Scientist: The target is a DUF3240 domain-containing protein from Rheinheimera: MVNAEQQSPQLMLTLIVPQSLADACADVLMQIPVVQGFTQDDVLGFSRRPSAMSTAEQVAGRQVNSRFQLLLSEDEAQIVLASLVEQQLSGRLHYVLSAVLAHGHCLPAEAL

The starting binder is a nanobody, numbered sequentially along its chain: EVQLVESGGGLVQAGGSLRLSCVASGITISSSQLAWYRQPPGNERDWVATIYKEKAAYADSVKGRFTVSRDNAKNTLYLQMNSLEPEDTATYYCWDTNKKIWGQGTLVTVSS

Folding the sequences together gives this model.
């Protein structure tokens, strides 16, 4: 047990959006009350549908995307996904829900 | 004009219960993402609970003790607070995520 608090079963919500929409996605996420935080990184994606890619991306065979990762309960994840559907982002993003076995903060008083 | 008006705060002994109300005007709460926040004396506002699209989510510190609900006919959001602790002492605010509007707040004091 990583800390004394009981942790509910958790999900990892992963969002992949085109880099051009990353700031809009981050702005939406920051306004959703259940979102206590997220991480974001740049990733390269492959798609067999190159029409959404710049000329440089078409030559490279990859597009630049942003990936967001959020730790949420199931109900929180549904609230976040419903909120994103209400935005103009819904057709331009992909999501994955993954089960999380455990998470926590590593504290000096707790066993690791 | 959109307004949120909280009521139901007061003084209660530890272990007691209160129900807060937030009456909305100028919006239809059935389609809104609504939240309760609280601001302990001398501290920042902390998220407490959210309700949206038939789902509710709660901060860990209140889970199992507080219940958010709404009455669409009265256009009113509720927060049922049970098993109150002195650490629940705060001004409680209603928040509409879509309109970005706060209510005026209602003070809850929990005595030991």
């Amino acid at each position: 047990m990583v800390n004394a608090e009981q942790q509910s079963p958790q999900l990892m919500l992963t969002l992949i959006v085109p880099q051009s929409l990353a700031d809009a996605c981050a702005d939406v996420l920051m306004q959703i009350p259940v979102v206590q935080g997220f991480t974001q990184d740049d990733v390269l994606g492959f798609s067999r549908r190159p029409s959404a890619m710049s000329t440089a991306e078409q030559v490279a065979g990859r597009q630049v995307n942003s990936r967001f990762q959020l730790l949420l309960s199931e109900d929180e994840a549904q609230i976040v996904l419903a909120s994103l559907v209400e935005q103009q982002l819904s057709g331009r993003l992909h999501y994955v829900l993954s089960a999380v076995l455990a998470h926590g903060h590593c504290l000096p008083a707790e066993a690791l | 004009e959109v307004q949120l008006v909280e009521s139901g705060g007061g003084l209660v002994q530890a272990g007691g219960s209160l129900r807060l109300s937030c009456v909305a005007s100028g919006i239809t709460i059935s389609s809104s993402q609504l939240a309760w926040y609280r601001q302990p004396p001398g501290n920042e506002r902390d998220w407490v609970a959210t309700i949206y699209k038939e789902k509710a989510a709660y901060a860990d510190s209140v889970k199992g003790r507080f219940t958010v609900s709404r009455d669409n006919a009265k256009n009113t959001l509720y927060l049922q607070m049970n098993s109150l602790e002195p650490e629940d002492t705060a001004t409680y605010y209603c928040w509409d995520t879509n309109k970005k509007i706060w209510g005026q707040g209602t003070l809850v004091t929990v005595s030991s």

Where do they meet?

Colleague: All structures and outcomes here are computed, and none is measured. The site combines a target loop, including Gln31, Ile32, Pro33 and Val34, with a helical stretch from Asp75 to Glu86. The binder's Ala35, Tyr37, Trp47 and Thr97 gather around target Pro33. Its CDR2 lies along the helix, where Lys53 and Lys55 form salt bridges with target Glu86 and Asp75, respectively.

Scientist: The first round makes Q33M in CDR1. What happens?

Colleague: Predicted binding is stronger, and this becomes the reference, the design that subsequent replacements build on. Binder Gln33 hydrogen-bonds to target Ser83, whereas methionine rests against Ile32, Pro33 and Ile79. A flexible, nonpolar chain probably suits this hydrophobic patch between loop and helix.

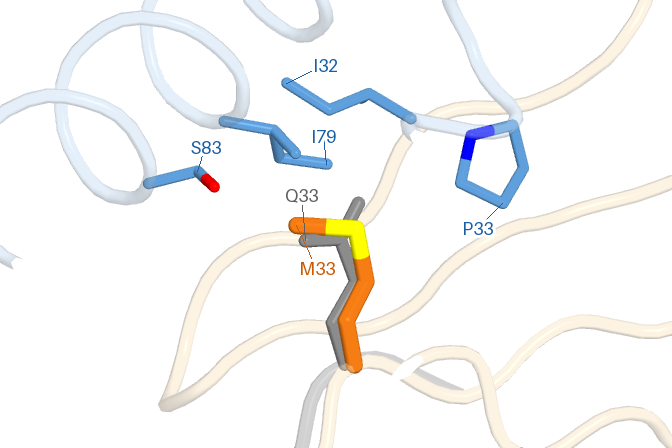
Q33M, with the old side chain gray, the new one orange, and target Ile32, Pro33, Ile79 and Ser83 blue. These views use one predicted model apiece and draw its polar contacts as dashes; the description keeps to bonds found in a majority of the models.

Scientist: What about M33Y+A57R?

Colleague: The pair is expected to hurt greatly. In the reference, Met33 covers the hydrophobic patch and CDR2's Ala57 sits against target Asp75 and Glu76. Arginine might complement those acids, but either larger side chain could crowd the interface. The variant has no reliable pose to check.

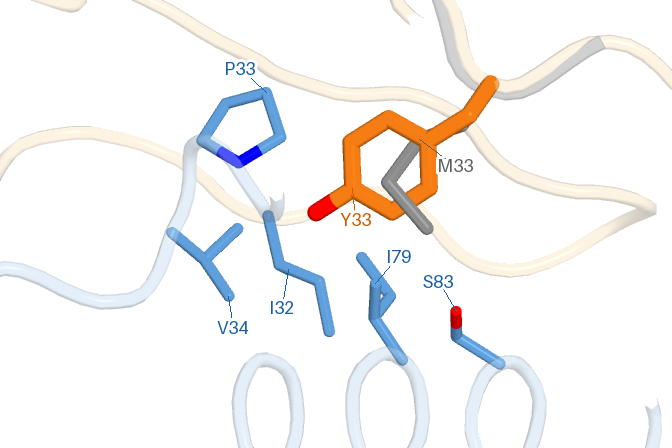
M33Y overlaid on the earlier pose, near target Ile32, Pro33 and Ile79.

Scientist: And T50E+Y52F+A56T, all in CDR2?

Colleague: That comes out far behind in the prediction, with its placement uncertain. In the reference, Thr50 touches target Val34, Tyr52 meets Ala82 and Ser83 and hydrogen-bonds to Glu86, and Ala56 grazes the helix. Burying a charge beside valine could be costly, though no replacement is isolated.

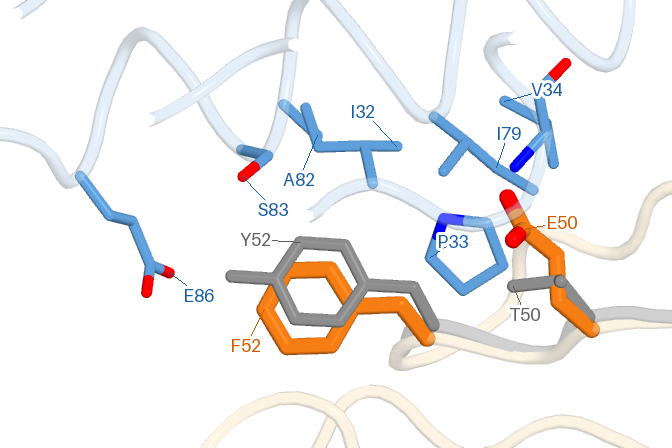
Y52F and T50E overlaid on the earlier pose, near target Val34, Ala82 and Glu86.

Scientist: How does T50I+Y52H+A57I fare?

Colleague: Predicted binding is much weaker, and no trustworthy arrangement emerges. The binder's contacts with target Val34 and both ends of the helical stretch are edited together. Isoleucine adds hydrophobic surface, but perhaps more bulk than fits.

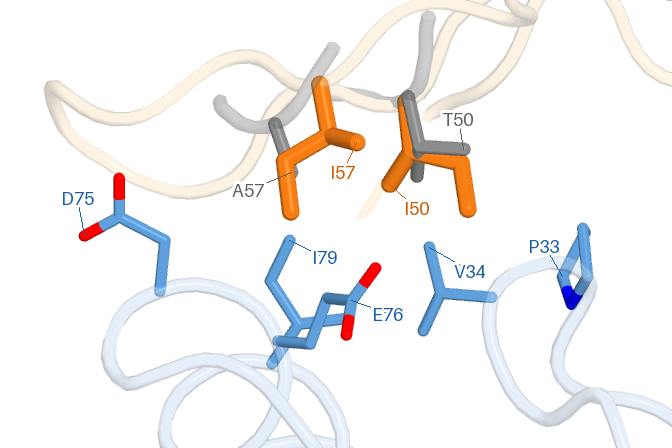
A57I and T50I beside target Val34, Asp75, Glu76 and Ile79.

Scientist: What does M33R do alone?

Colleague: It is predicted to destabilize the complex severely. The new contacts are unresolved, but arginine's charged tip presumably suits target Ile32, Pro33 and Ile79 far less than methionine does, since they cannot replace the water it would shed.

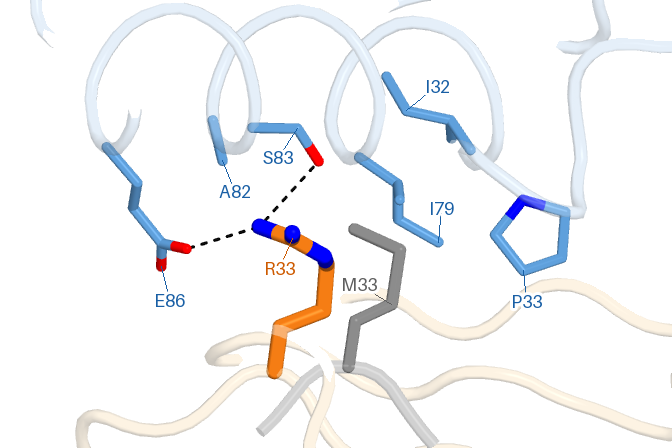
M33R beside target Ile32, Pro33, Ile79 and Glu86.

Scientist: What comes of A35I+Y52R+K53R?

Colleague: A large loss of binding is predicted, without a dependable pose. In the reference, framework Ala35 touches target Pro33, while Tyr52 and Lys53 both engage target Glu86. Extra positive charge near that acid does not rescue the combination, and crowding or loss of the ring may contribute.

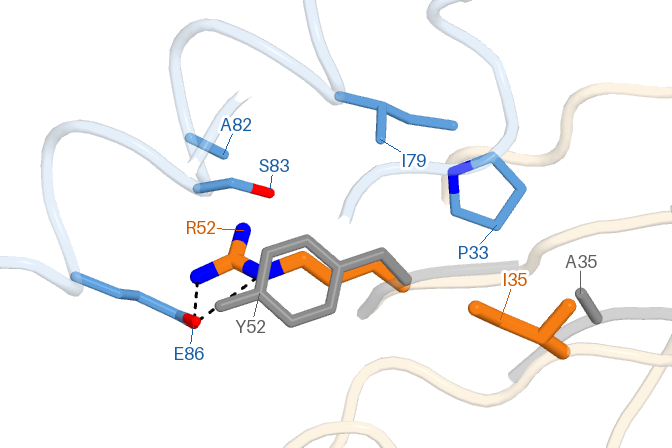
Y52R and A35I with target Pro33, Ala82, Ser83 and Glu86.

Scientist: And K55F+Y58L in CDR2?

Colleague: This is expected to help, and both replacements enter the reference. Binder Lys55, by now contacting only target Gln78, gives way to a ring spanning Gln78, Ile79 and Ala82. Binder Tyr58 just brushes target Glu76, and leucine makes no lasting contact. Broader nonpolar coverage of the helix is a plausible cause, but the two effects cannot be separated.

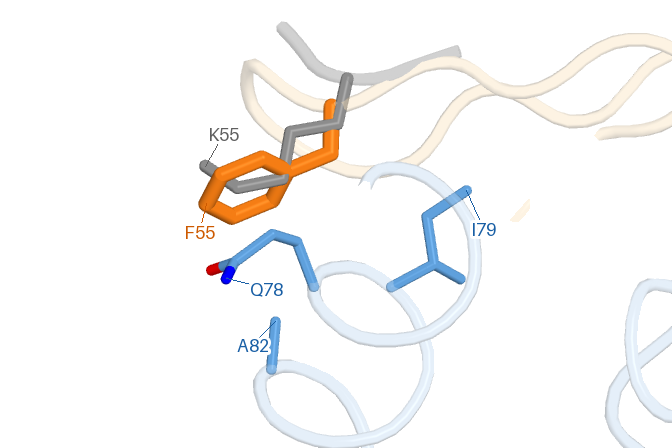
K55F beside target Gln78, Ile79 and Ala82.

Scientist: How does M33R+Y52A compare with that reference?

Colleague: It falls far behind in the prediction and cannot be placed reliably. Arginine again displaces Met33 from the hydrophobic patch, while alanine removes the ring covering target Ala82 and Ser83. Any room this frees seems insufficient to make arginine acceptable.

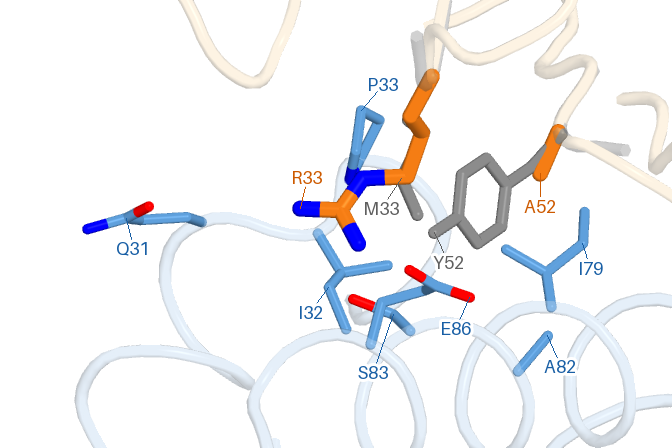
M33R and Y52A overlaid on the earlier pose, near target Pro33, Ile79 and Ala82.

Scientist: The next round is T50R+F55R+A57G.

Colleague: It is predicted to weaken binding sharply, leaving the geometry unclear. Binder Thr50 and Phe55 both touch target Ile79 in the reference, so the arginines may bring charge onto nonpolar surface. Glycine also removes the methyl group beside target Asp75 and Glu76.

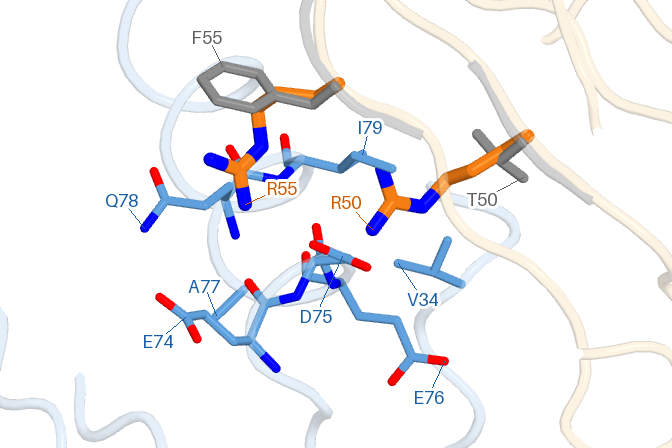
T50R and F55R overlaid on the earlier pose, near target Val34, Asp75, Gln78 and Ile79.

Scientist: What about T97L in CDR3?

Colleague: Predicted binding is weaker. Binder Thr97 leans on target Pro33, but leucine finds no steady partner and the pose shifts. The binder gains helix contacts at Ala82 and Asp75, while its Met33 leaves target Ile32 and Pro33, and its Ala35 also leaves Pro33. Those gains apparently do not repay the lost loop contacts.

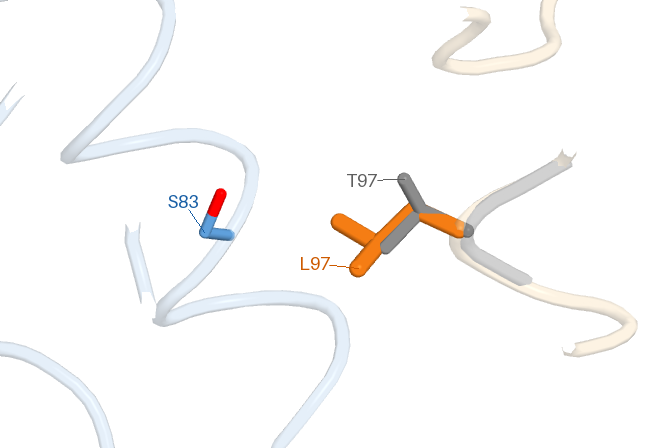
T97L near target Ser83, with the old binder overlaid on the new pose.

Scientist: And M33Q+A57N?

Colleague: Together they are expected to hurt badly, and no clear pose results. Restoring glutamine gives up methionine's nonpolar character, and asparagine may fit poorly where binder Ala57 meets target Asp75 and Glu76.

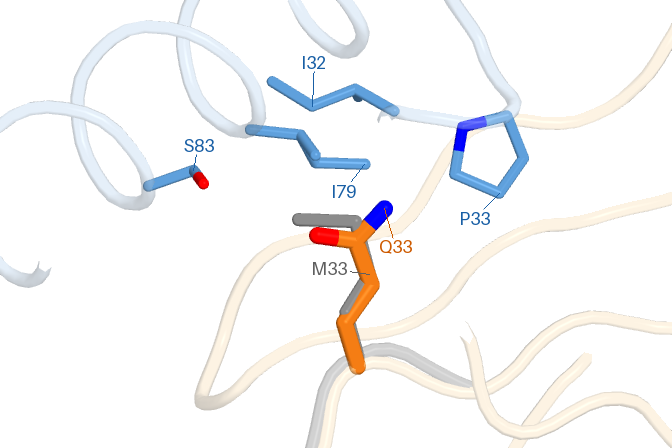
M33Q overlaid on the earlier pose, near target Ile32, Pro33, Ile79 and Ser83.

Scientist: What does K100N do in CDR3?

Colleague: It is predicted to destabilize the complex. Binder Lys100 only skims target Gln31, and asparagine holds no contact. Elsewhere, binder Trp95 reaches target Pro33, but Met33 and Phe55 both lose target Ile79. The cost may therefore be indirect.

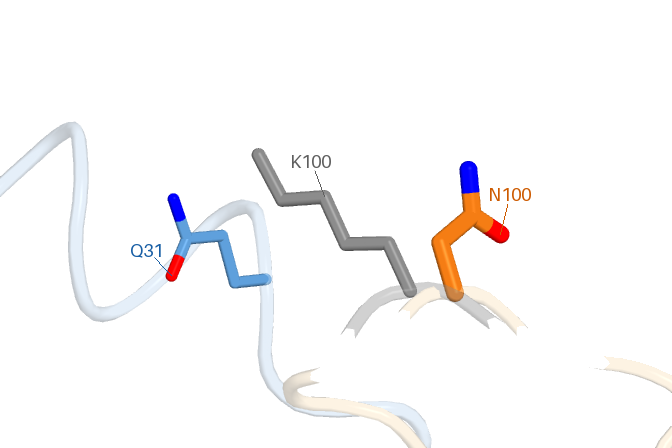
K100N beside target Gln31.

Scientist: How about T50R+Y52M?

Colleague: Predicted binding is far weaker, with no credible placement. Arginine replaces a small residue touching target Val34 and Ile79, and methionine replaces the ring over Ala82 and Ser83. Charge at binder position 50 is again a suspect, though never tested alone.

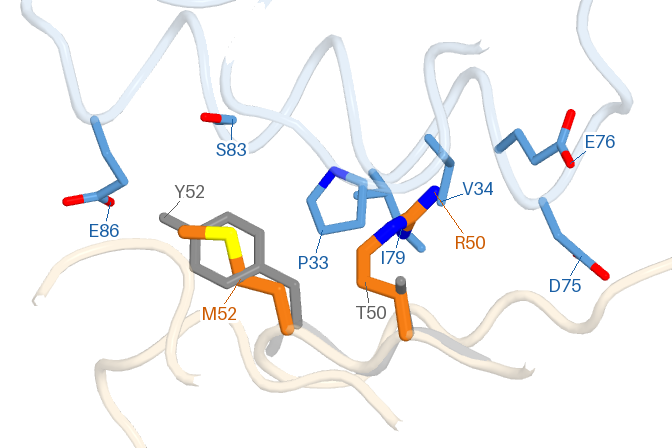
T50R and Y52M overlaid on the earlier pose, near target Val34, Ile79 and Ser83.

Scientist: And T50V+Y52F+T97N?

Colleague: This comes out ahead in the prediction, and all three carry forward. Valine swaps threonine's hydroxyl for a methyl, adding target Pro33 to its contacts with Val34 and Ile79. Binder Phe52 keeps target Ala82 and Ser83 and also touches Glu86. Binder Asn97 stays against Pro33 and adds a hydrogen bond to the target's Gln31 backbone.

Binder Trp47 and Lys100 gain hydrogen bonds to the target's Pro33 backbone and Gln31, respectively, although Ala35 loses Pro33 and Phe55 loses Ile79. A closer fit to the loop may explain the gain, which belongs to the set.

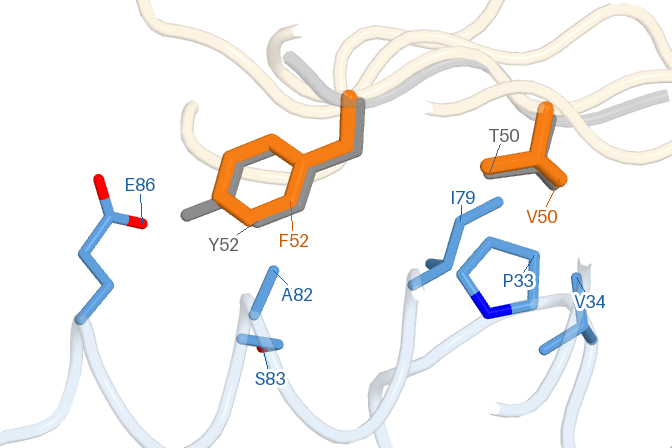
Y52F and T50V with target Pro33, Val34, Ile79, Ala82, Ser83 and Glu86.

Scientist: What follows from F52Y+A57H+N97M?

Colleague: The complex is predicted to be greatly destabilized, and its arrangement is uncertain. Methionine cannot reproduce Asn97's hydrogen bond to the target backbone, and histidine may crowd target Asp75 and Glu76. Tyrosine occupies binder position 52 in earlier references, making it a less obvious suspect.

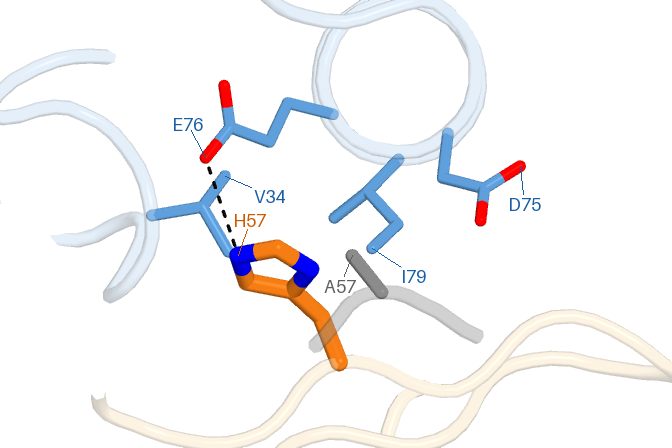
A57H beside target Val34, Asp75, Glu76 and Ile79.

Scientist: What about F55D+N97V+N98A?

Colleague: That is expected to hurt substantially. Binder Asp55 touches target Ile79 instead of Gln78 and Ala82, placing charge by a hydrophobic residue. Val97 touches target Gln31 and Pro33 without the hydrogen bond, and binder position 98 has no steady contact either way. Met33 also loses target Pro33 and Ile79, and Trp47 loses its hydrogen bond, suggesting widespread loosening.

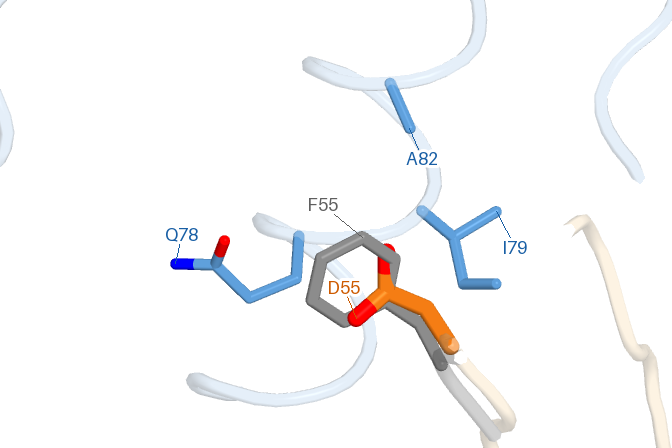
F55D beside target Gln78, Ile79 and Ala82.

Scientist: And N97H alone?

Colleague: It is predicted to weaken binding. Histidine touches target Gln31 but loses the backbone hydrogen bond and the Pro33 contact, although binder Phe55 regains target Ile79. Asparagine's compact amide seems to match this loop better.

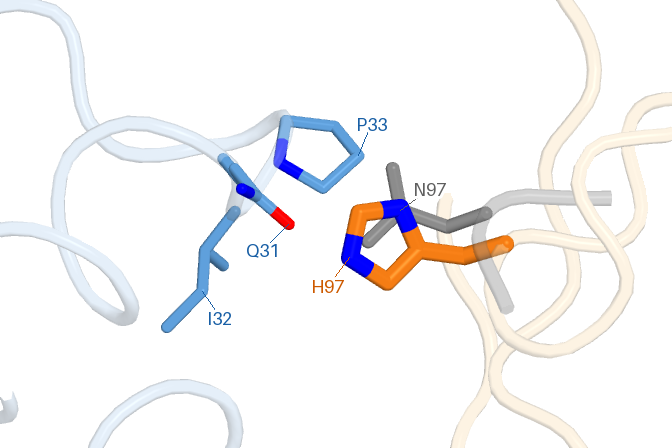
N97H beside target Gln31, Ile32 and Pro33.

Scientist: How does F52H fare?

Colleague: It comes out behind in the prediction. Histidine keeps target Ala82 and hydrogen-bonds to Glu86, but loses Ser83. The new bond, which must compete with water, may be worth less than phenylalanine's broader nonpolar face.

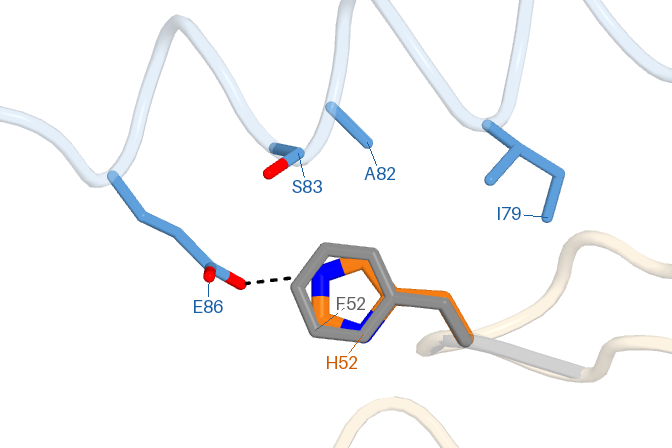
F52H beside target Ile79, Ala82, Ser83 and Glu86.

Scientist: And V50P+F52I+N97Q?

Colleague: Predicted binding is much weaker, and no reliable contacts are available to explain it. Proline could distort the binder's backbone beside target Pro33 and Val34, isoleucine removes the ring from the helix surface, and glutamine may overreach the Gln31 backbone.

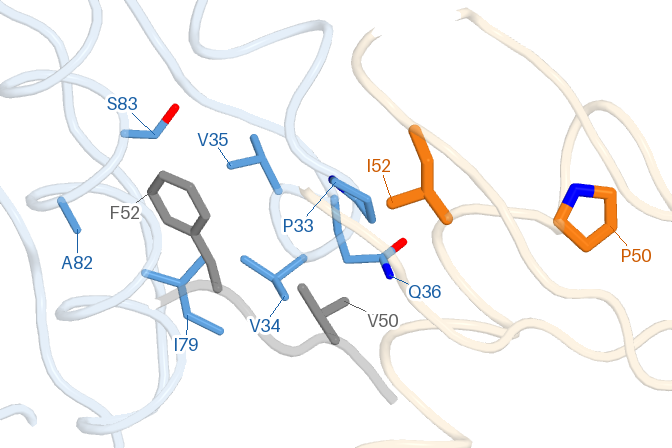
F52I and V50P overlaid on the earlier pose, near target Pro33, Val34, Ala82 and Ser83.

Scientist: Which design is best overall?

Colleague: The one carrying Q33M+T50V+Y52F+K55F+Y58L+T97N. Its predicted binding is far stronger than the starting design's, with moderate confidence in the modelled interface.

Its sequence is: EVQLVESGGGLVQAGGSLRLSCVASGITISSSMLAWYRQPPGNERDWVAVIFKEFAALADSVKGRFTVSRDNAKNTLYLQMNSLEPEDTATYYCWDNNKKIWGQGTLVTVSS

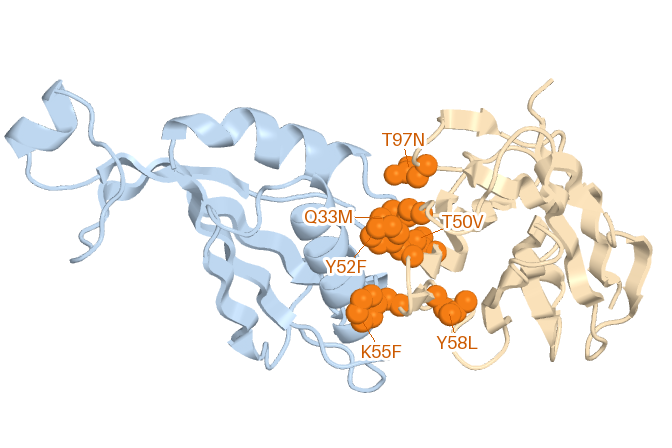
The final complex, with the target pale blue, the binder pale orange, and side chains that differ from the start as orange spheres.

Scientist: What does this target want from a binder?

Colleague: The predictions favor nonpolar coverage of target Ile32, Pro33, Val34 and Ile79, supplied by flexible Met33, compact Val50 and framework Trp47. Along the helix, they favor phenylalanines at binder positions 52 and 55, flanking target Ala82, and a small Ala57 against target Asp75 and Glu76. At the loop, they favor hydrogen bonds from binder Asn97 and Trp47 to the backbone, and from Lys100 to target Gln31.

Single replacements support binder Met33, Phe52, Asn97 and Lys100. The preferences at 50, 55 and 57 rest on combinations, and Trp47 is never varied. The predictions argue against arginine at binder position 33, histidine at 52, leucine or histidine at 97, and asparagine at 100. More tentatively, they discourage charge at 50 or 55 and anything larger than alanine at 57.